User: I'm looking at a PqqD family protein of the HPr-rel-A system, from Aromatoleum. The chosen site poses a mixed chemical problem: greasy and aromatic side chains on β-strands lie close to acidic residues and exposed backbone. A binder has to bury the first without leaving the second unsatisfied. The binder here is a nanobody, and both chains are numbered sequentially from their first residue.
Target sequence: MTLSVLHGRAFVFSPQWRDEGVSVLFDSNSGDYWLLSPLAREIVRHATEAGPADASAMIRHVGTQAVVLDGVDSGEATIRRVIDELVQLSILAHT
Starting nanobody: QVQLVESGGGLVQAGGSLRLSCAASGRTSSIGMAGWFRQAPGKERESVAAIFFRGGWTHYADSVKGRFTISRDNSKNTVYLQMNSLKPEDTAVYYCAAREPPRRLARPPPDYWGQGTQVTVSS

Predicted starting complex, target first:
Amino acid sequence: MTLSVLHGRAFVFSPQWRDEGVSVLFDSNSGDYWLLSPLAREIVRHATEAGPADASAMIRHVGTQAVVLDGVDSGEATIRRVIDELVQLSILAHT
Amino acid sequence: QVQLVESGGGLVQAGGSLRLSCAASGRTSSIGMAGWFRQAPGKERESVAAIFFRGGWTHYADSVKGRFTISRDNSKNTVYLQMNSLKPEDTAVYYCAAREPPRRLARPPPDYWGQGTQVTVSS
């Protein structure tokens, strides 16, 4: 199963806020925005940079980065849940 | 619900300046970001500038960076677009927009739009 950024998005990331690590994801094409946790930000950043990627490989990669970034529940189940939410929000897509 | 009213548009010579205002009324405490979009005849609407209230982050389209500045006066519930060094290519109807912060697992929250104000830059 492959994940990619939804076609037609022009994403820009704000800096992360110091005390929460939250950042803004802004789509300049639609004007939509979302608030991303550090984990969600890393997932979207990786999908943007790597292009379409196998979901298992993404989960493994993000798992190692999320422990460093978040320091909180970054297990596979949590990463899968966040990926599912990003797909529901039309930020990512299965391809 | 939120109402947005734009003002400050008009006709200006190339190289000139205009300041657009977007006054918000109603339930303005529910707004998390505001921005300016523009649409020229025969073109699709495009984002010009955005300001995100938490953290104060701003974003600009590449075509206006260094010339336009978005700012906010929270005490007056007003967002401004200072437009300097205007070019004929900046001619468009400018719309103010605002959005509530997104909620988890929700459809995009409601957005609010003003009526638009015409900016015409003559050569």
How does the nanobody meet that surface at the outset?

Model: Its CDR2 covers the greasy part: F52 lies against target V24, F26 and Y33, while W57 spans V12, F13, S14, P15, V24 and F26. R54 pairs with the target's acidic E20. In CDR3, R99 forms a salt bridge with target D32. All of this, structures and outcomes alike, is computed by a predictive model, and no experiment has tested it.

User: The first step is A106R, in CDR3. A106 only grazes target L89. Does a long, charged side chain change anything there?

Model: Hardly: the variant is predicted to bind about equally well, so the starting design remains the working design. R106 still only grazes L89. Probably this position is too far out for its side chain to matter much.

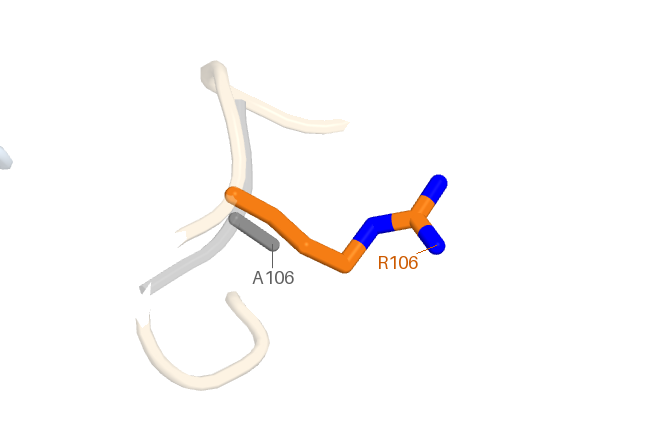
Close-up of A106R, with the old side chain in gray and the new one in orange; target residues are blue in these views, but none is close enough to be drawn here. Throughout, dashed lines are the polar contacts of just the one model drawn; the text counts only contacts that most of the models share.

User: The next step is F52Q in CDR2. F52 sits against target V24, F26 and Y33. Can a polar amide take its place?

Model: This variant is predicted to bind much worse, and F52 stays. The model cannot place Q52 reliably, so its new contacts can't be read. The likely reason is that glutamine lacks the greasy aromatic surface that suits these three neighbors.

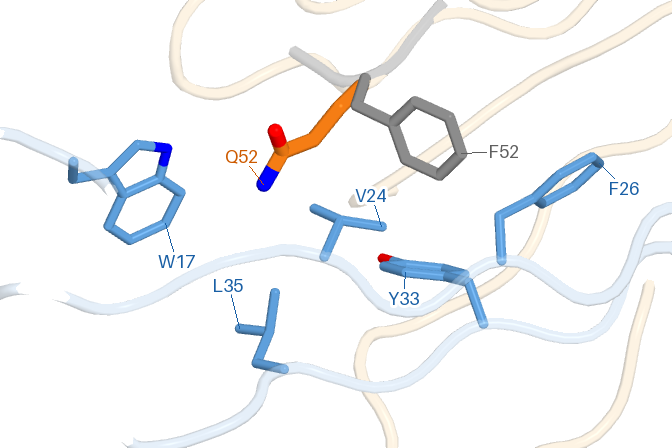
Close-up of F52Q with target W17, V24, F26, Y33 and L35.

User: Now R99Q, in CDR3. R99 touches target G31, D32 and Y33, forms a salt bridge with D32, and its side chain hydrogen-bonds to the backbone of G31. Is polarity enough without the charge?

Model: Apparently not. The variant is predicted to bind worse, so R99 is kept. Q99 holds on to Y33 alone. Elsewhere the binder's L105 gains contact with target A40, and the binder's D111 comes near target D32, acid facing acid. Glutamine is neutral, so the lost salt bridge is a plausible cause.

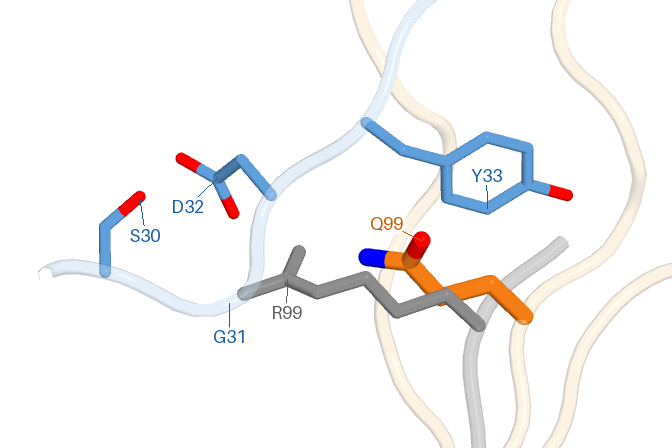
Close-up of R99Q with target S30, G31, D32 and Y33.

User: What about M33H in CDR1? M33 rests against target Y33.

Model: With histidine there, the nanobody is predicted to bind worse, and the working design is unchanged. H33 has no dependable position in the model. Histidine is more polar than methionine, which may suit it less to a mostly greasy neighborhood.

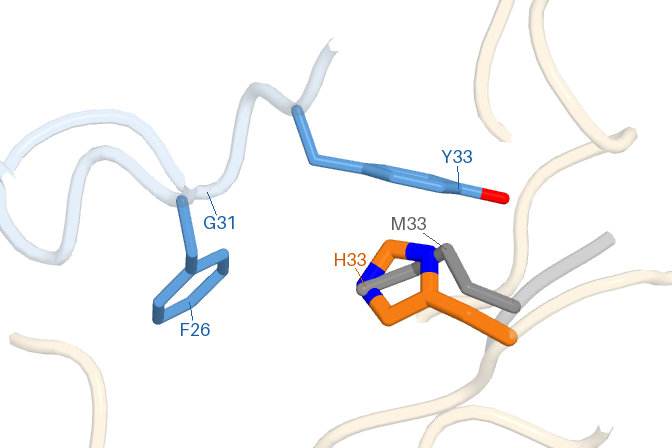
Close-up of M33H with target F26, G31 and Y33.

User: Back to CDR3 for R99N. The same arginine, with its contacts to target G31, D32 and Y33, now gives way to a shorter neutral side chain.

Model: That is predicted to bind much worse, and R99 stays again. N99 can't be placed with confidence. Like glutamine, asparagine has no positive charge to offer target D32, and it is shorter too; both could contribute.

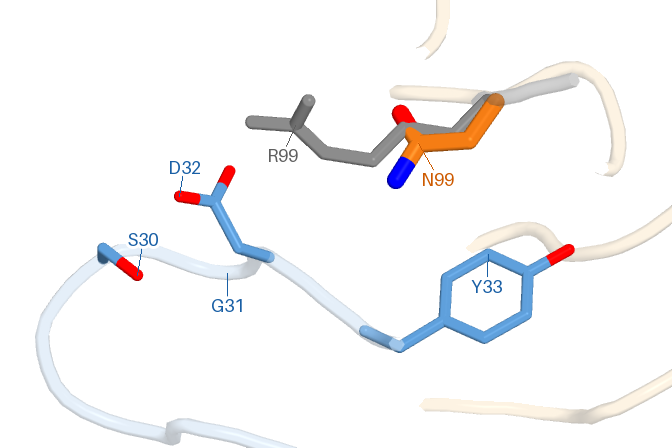
Close-up of R99N, laid onto the earlier design's pose, with target S30, G31, D32 and Y33.

User: The next step is G32F in CDR1. G32 has no side chain and only brushes target Y33. Could an aromatic ring find a partner there?

Model: The prediction says no: the variant is predicted to bind worse, and G32 is retained. The position of F32 is uncertain. One possible reading is that a bulky ring is hard to fit where there was no side chain at all.

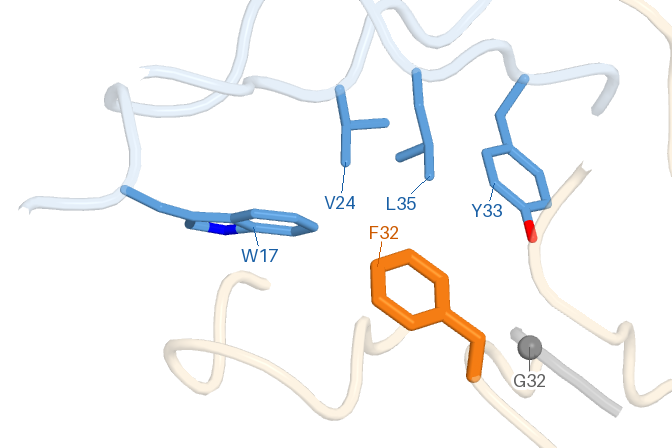
Close-up of G32F with target W17, V24, Y33 and L35.

User: Then G32D, at the same glycine beside target Y33. This side chain is much smaller, but acidic.

Model: It is predicted to bind much worse, so the glycine survives once more. The binder's new D32 has no reliable placement, and the contacts don't explain why it fares so badly. Bulk alone looks like an incomplete answer, since aspartate is smaller than phenylalanine.

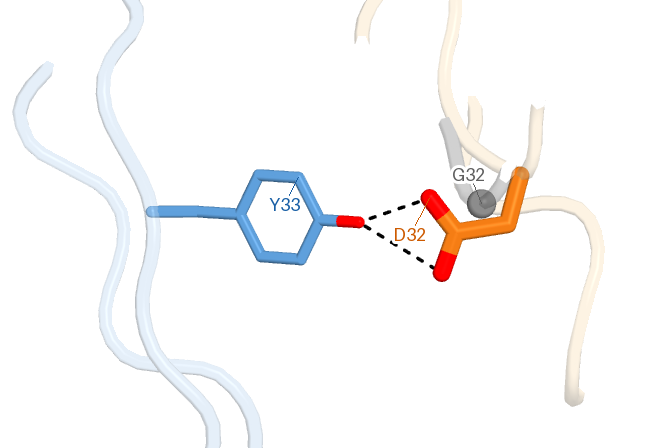
Close-up of G32D with target Y33.

User: And G32E, which keeps the acid but makes it longer?

Model: This one is also predicted to bind worse, and the working design is still the starting one. E32 just reaches target Y33 and L35, while the binder's R99 loses its packing against target D32. Across phenylalanine, aspartate and glutamate, the shared feature is a side chain where glycine had none, so this spot may simply tolerate little addition.

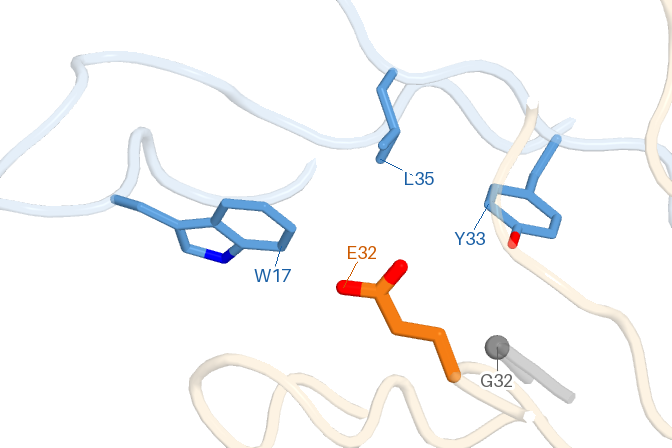
Close-up of G32E with target W17, Y33 and L35.

User: Next comes L105D in CDR3. L105 lies against target E85, a greasy residue beside an acid. What happens when it becomes an acid itself?

Model: The variant is predicted to bind better, and it becomes the working design. D105 pairs backbone to backbone with target L35, and its side chain hydrogen-bonds to S37, both to the backbone and to the side chain. The binder's M33 also reaches F26, and R104 reaches V22 and S37, though R99 gives up its packing on G31. A polar side chain probably suits S37 better than leucine would.

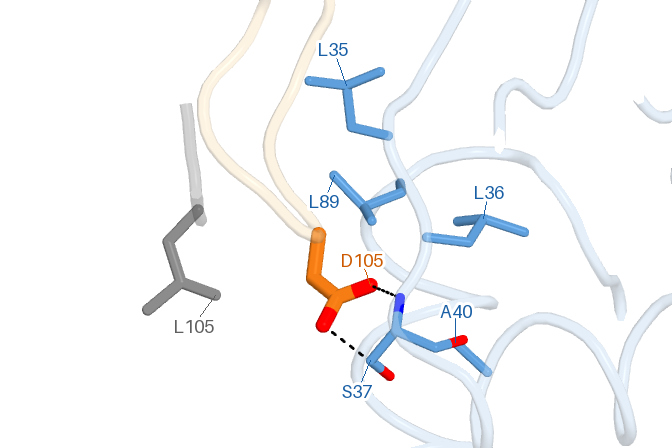
Close-up of L105D, the old binder laid onto the new pose, with target L35, L36, S37, A40 and L89.

User: With D105 in place, R99N is tried again. R99 now touches target D32 and Y33 and keeps its salt bridge with D32. Has the new setting made it dispensable?

Model: No. The substitution is again predicted to bind much worse, and the working design keeps R99. N99 is once more poorly placed. The loss of positive charge opposite D32 remains the simplest explanation.

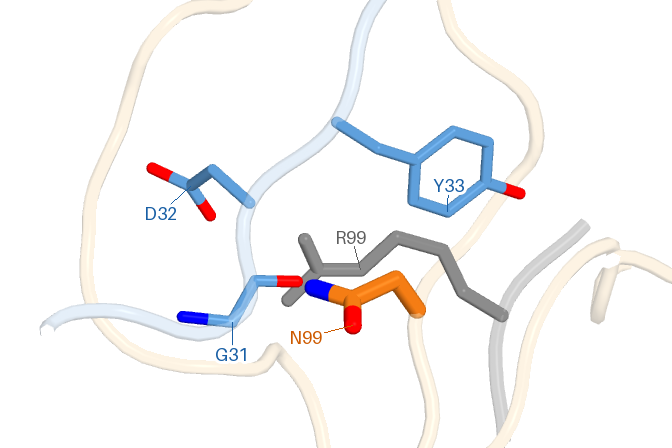
Close-up of R99N in the D105 design, with target G31, D32 and Y33.

User: Now G55K in CDR2. G55 has no steady contact with the target, but acidic D19 and E20 are in the area.

Model: It is predicted to bind about equally well, so G55 stays for now. K55 does reach W17 and E20 and forms salt bridges with D19 and E20. W57 gains W17, and R99 gains a hydrogen bond to the backbone of S30. However, the binder's R54 loses its packing on W17 and its salt bridge with D19. The lysine may largely be taking over work the arginine was already doing.

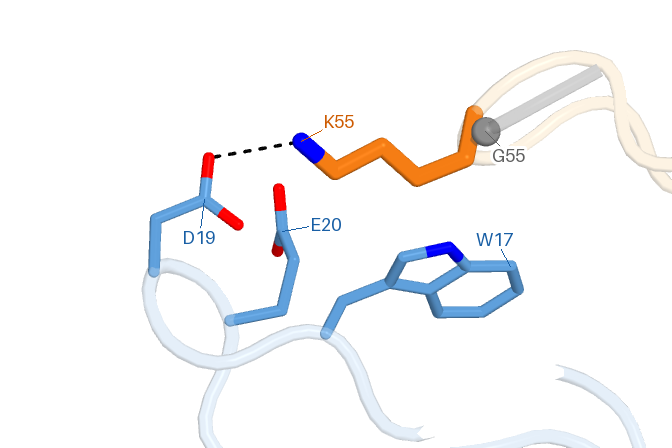
Close-up of G55K with target W17, D19 and E20.

User: The next step is R107Y in CDR3. R107 lies along target L89. Would an aromatic ring do that better?

Model: The variant is predicted to bind worse, and R107 is kept. Y107 shifts to target S90. R99 gains contact with G31 and a hydrogen bond to the backbone of S30, but P102 loses L35, and R104 loses V22 and S37. Those losses along CDR3 may outweigh the gains.

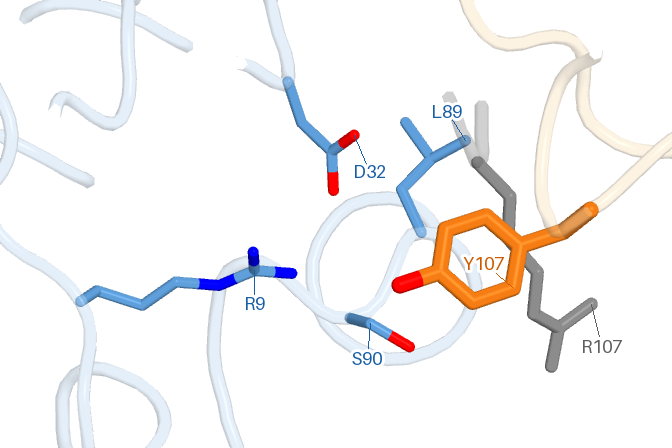
Close-up of R107Y, the old binder laid onto the new pose, with target R9, D32, L89 and S90.

User: What about E100L, also in CDR3? E100 comes only marginally near target Y33.

Model: There is no real change in predicted binding, and the working design stands. L100 is just as marginal to Y33, while R107 loses its contact with L89. A side chain with so little contact probably has little influence.

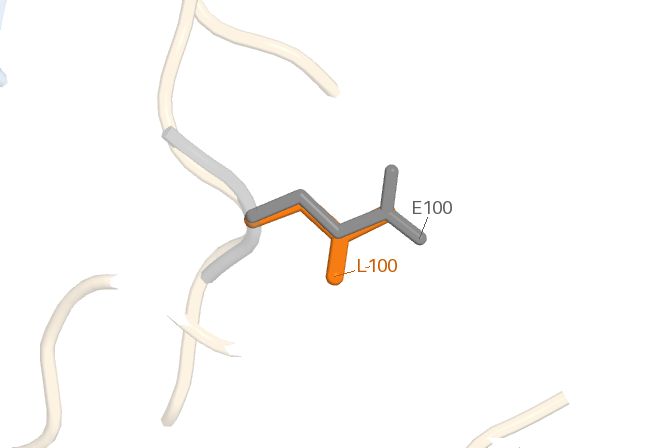
Close-up of E100L, with no target residue close enough to be drawn.

User: Next door is P101E. P101 also just skims target Y33. Does a longer, acidic side chain help?

Model: It is predicted to bind better, so the working design now carries D105 and E101. E101 reaches target L35. R99 regains G31, with a hydrogen bond to the backbone of S30, while R54 loses its salt bridge with D19. Greater reach may be part of the answer, but no partner for the new negative charge appears, so the contacts explain the gain only in part.

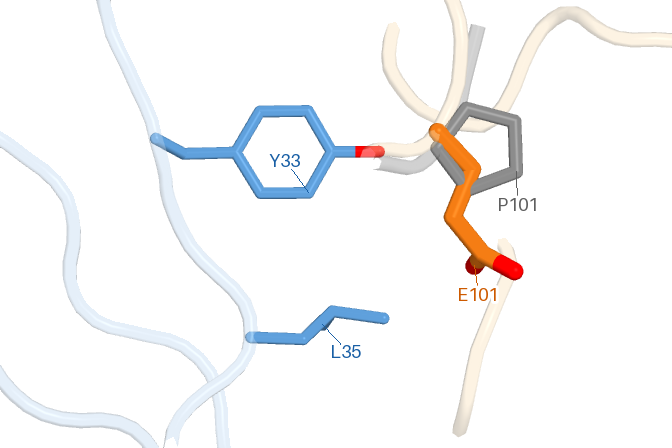
Close-up of P101E with target Y33 and L35.

User: G55K returns in this new setting. G55 now lightly meets target W17, and R54 no longer pairs with D19.

Model: This time the substitution is predicted to bind better, and K55 joins the working design. It lies against W17 and E20 and forms a salt bridge with D19, at the cost of W57's contact with F26. With D19 left unpaired beforehand, the lysine's positive charge plausibly adds something new instead of replacing R54's contribution.

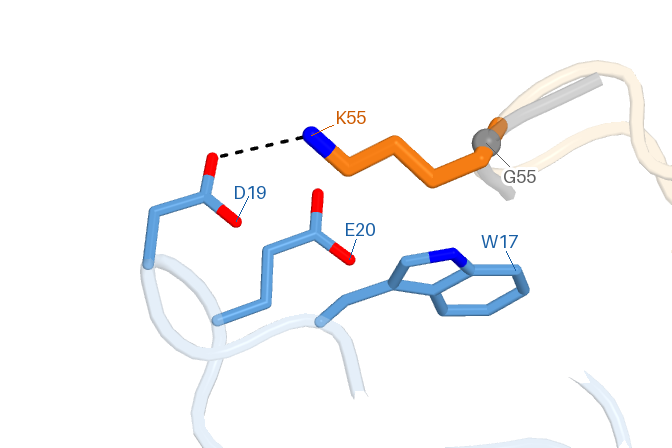
Close-up of G55K in the E101 design, with target W17, D19 and E20.

User: E100L gets a second try too. E100 still has only a faint contact with target Y33.

Model: Again the predicted binding is essentially level, and E100 remains. L100 has the same faint contact, which fits a position of little consequence to the interface.

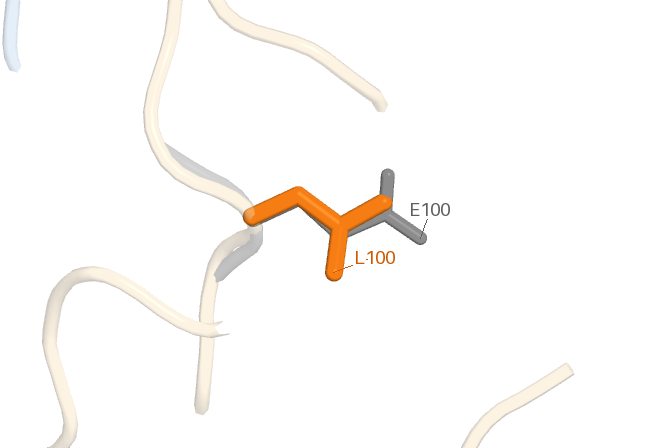
Close-up of E100L in the K55 design, with no target residue close enough to be drawn.

User: Now D105K, a reversal of charge. D105 pairs backbone to backbone with target L35, and its side chain hydrogen-bonds to the backbone of S37.

Model: The variant is predicted to bind about as well as the working design, which keeps D105. K105 gives up those bonds, and R104 loses S37. In exchange, K105 packs against target E85 and forms a salt bridge with it, although R81, another positive charge, is close. One set of polar contacts seems to be traded for another.

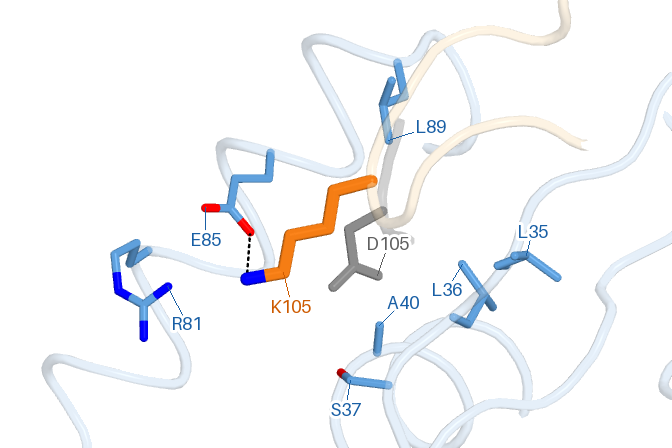
Close-up of D105K with target L35, L36, S37, A40, R81, E85 and L89.

User: And E100H, at the position that only skirts target Y33?

Model: Histidine makes no clear difference to predicted binding either, so E100 stays. H100 remains at the margin of Y33. Acidic, greasy or aromatic, the side chain here seems to matter little.

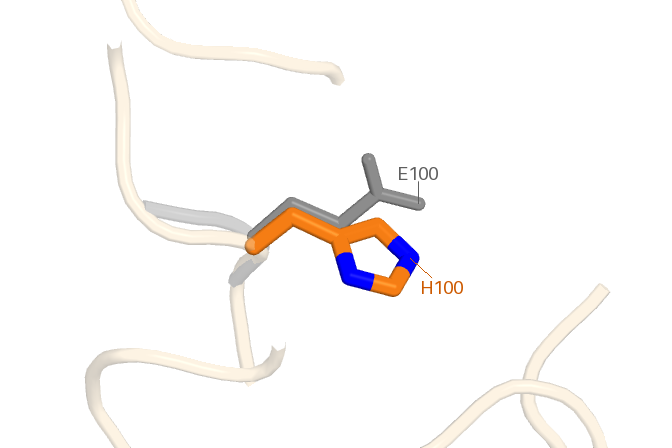
Close-up of E100H, with no target residue close enough to be drawn.

User: The last step is W57Q in CDR2. W57 covers target V12, F13, S14, P15, W17 and V24.

Model: It is predicted to bind much worse, and W57 is kept. Q57 retains only S14 and P15, and R54 loses V22. Glutamine is smaller and polar, so it probably cannot replace the broad aromatic surface of tryptophan.

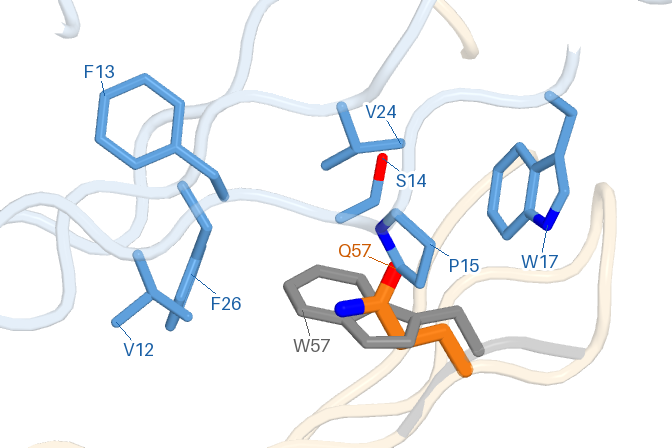
Close-up of W57Q with target V12, F13, S14, P15, W17, V24 and F26.

User: So which design comes out on top?

Model: The one carrying L105D, P101E and G55K. It is predicted to bind much better than the starting nanobody, though its modelled interface is only moderately certain.
Final nanobody: QVQLVESGGGLVQAGGSLRLSCAASGRTSSIGMAGWFRQAPGKERESVAAIFFRKGWTHYADSVKGRFTISRDNSKNTVYLQMNSLKPEDTAVYYCAAREEPRRDARPPPDYWGQGTQVTVSS

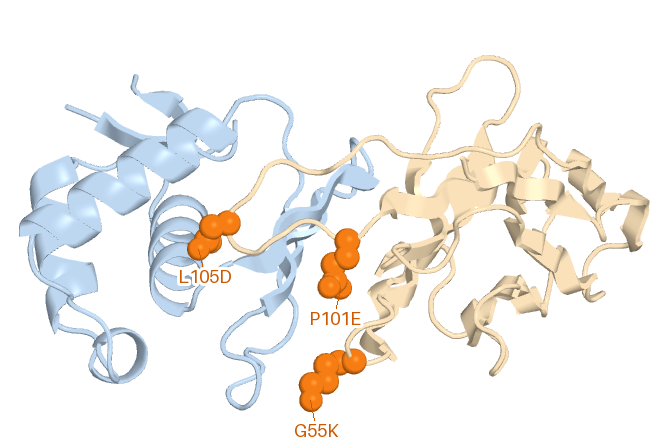
The whole final complex, with the target in pale blue, the binder in pale orange, and the side chains that differ from the start as orange spheres.

User: What does this target want from a binder, then?

Model: The predictions favor large aromatic residues in CDR2: F52 over target V24, F26 and Y33, and W57 over the strip from V12 to V24. Glutamine is costly at either position. They also favor a positive charge at 99, opposite target D32, since both neutral replacements lose ground, and methionine over histidine at 33.

Around that core, lysine at 55 can answer acidic D19, but its benefit depends on the setting: it appears only once E101 is present. At 105, aspartate improves on leucine through polar contacts with S37, and lysine does about as well by turning to E85, so a polar or charged residue with a partner looks useful. Glutamate at 101 helps for reasons only partly clear. Arginine at 107 is preferred to tyrosine.

What to avoid is adding a side chain at G32, where all three attempts are predicted to bind worse. Positions 100 and 106 offer little leverage with the residues tried. H59, A50, R54 and P102 also touch the target, but none was varied, so their importance remains open.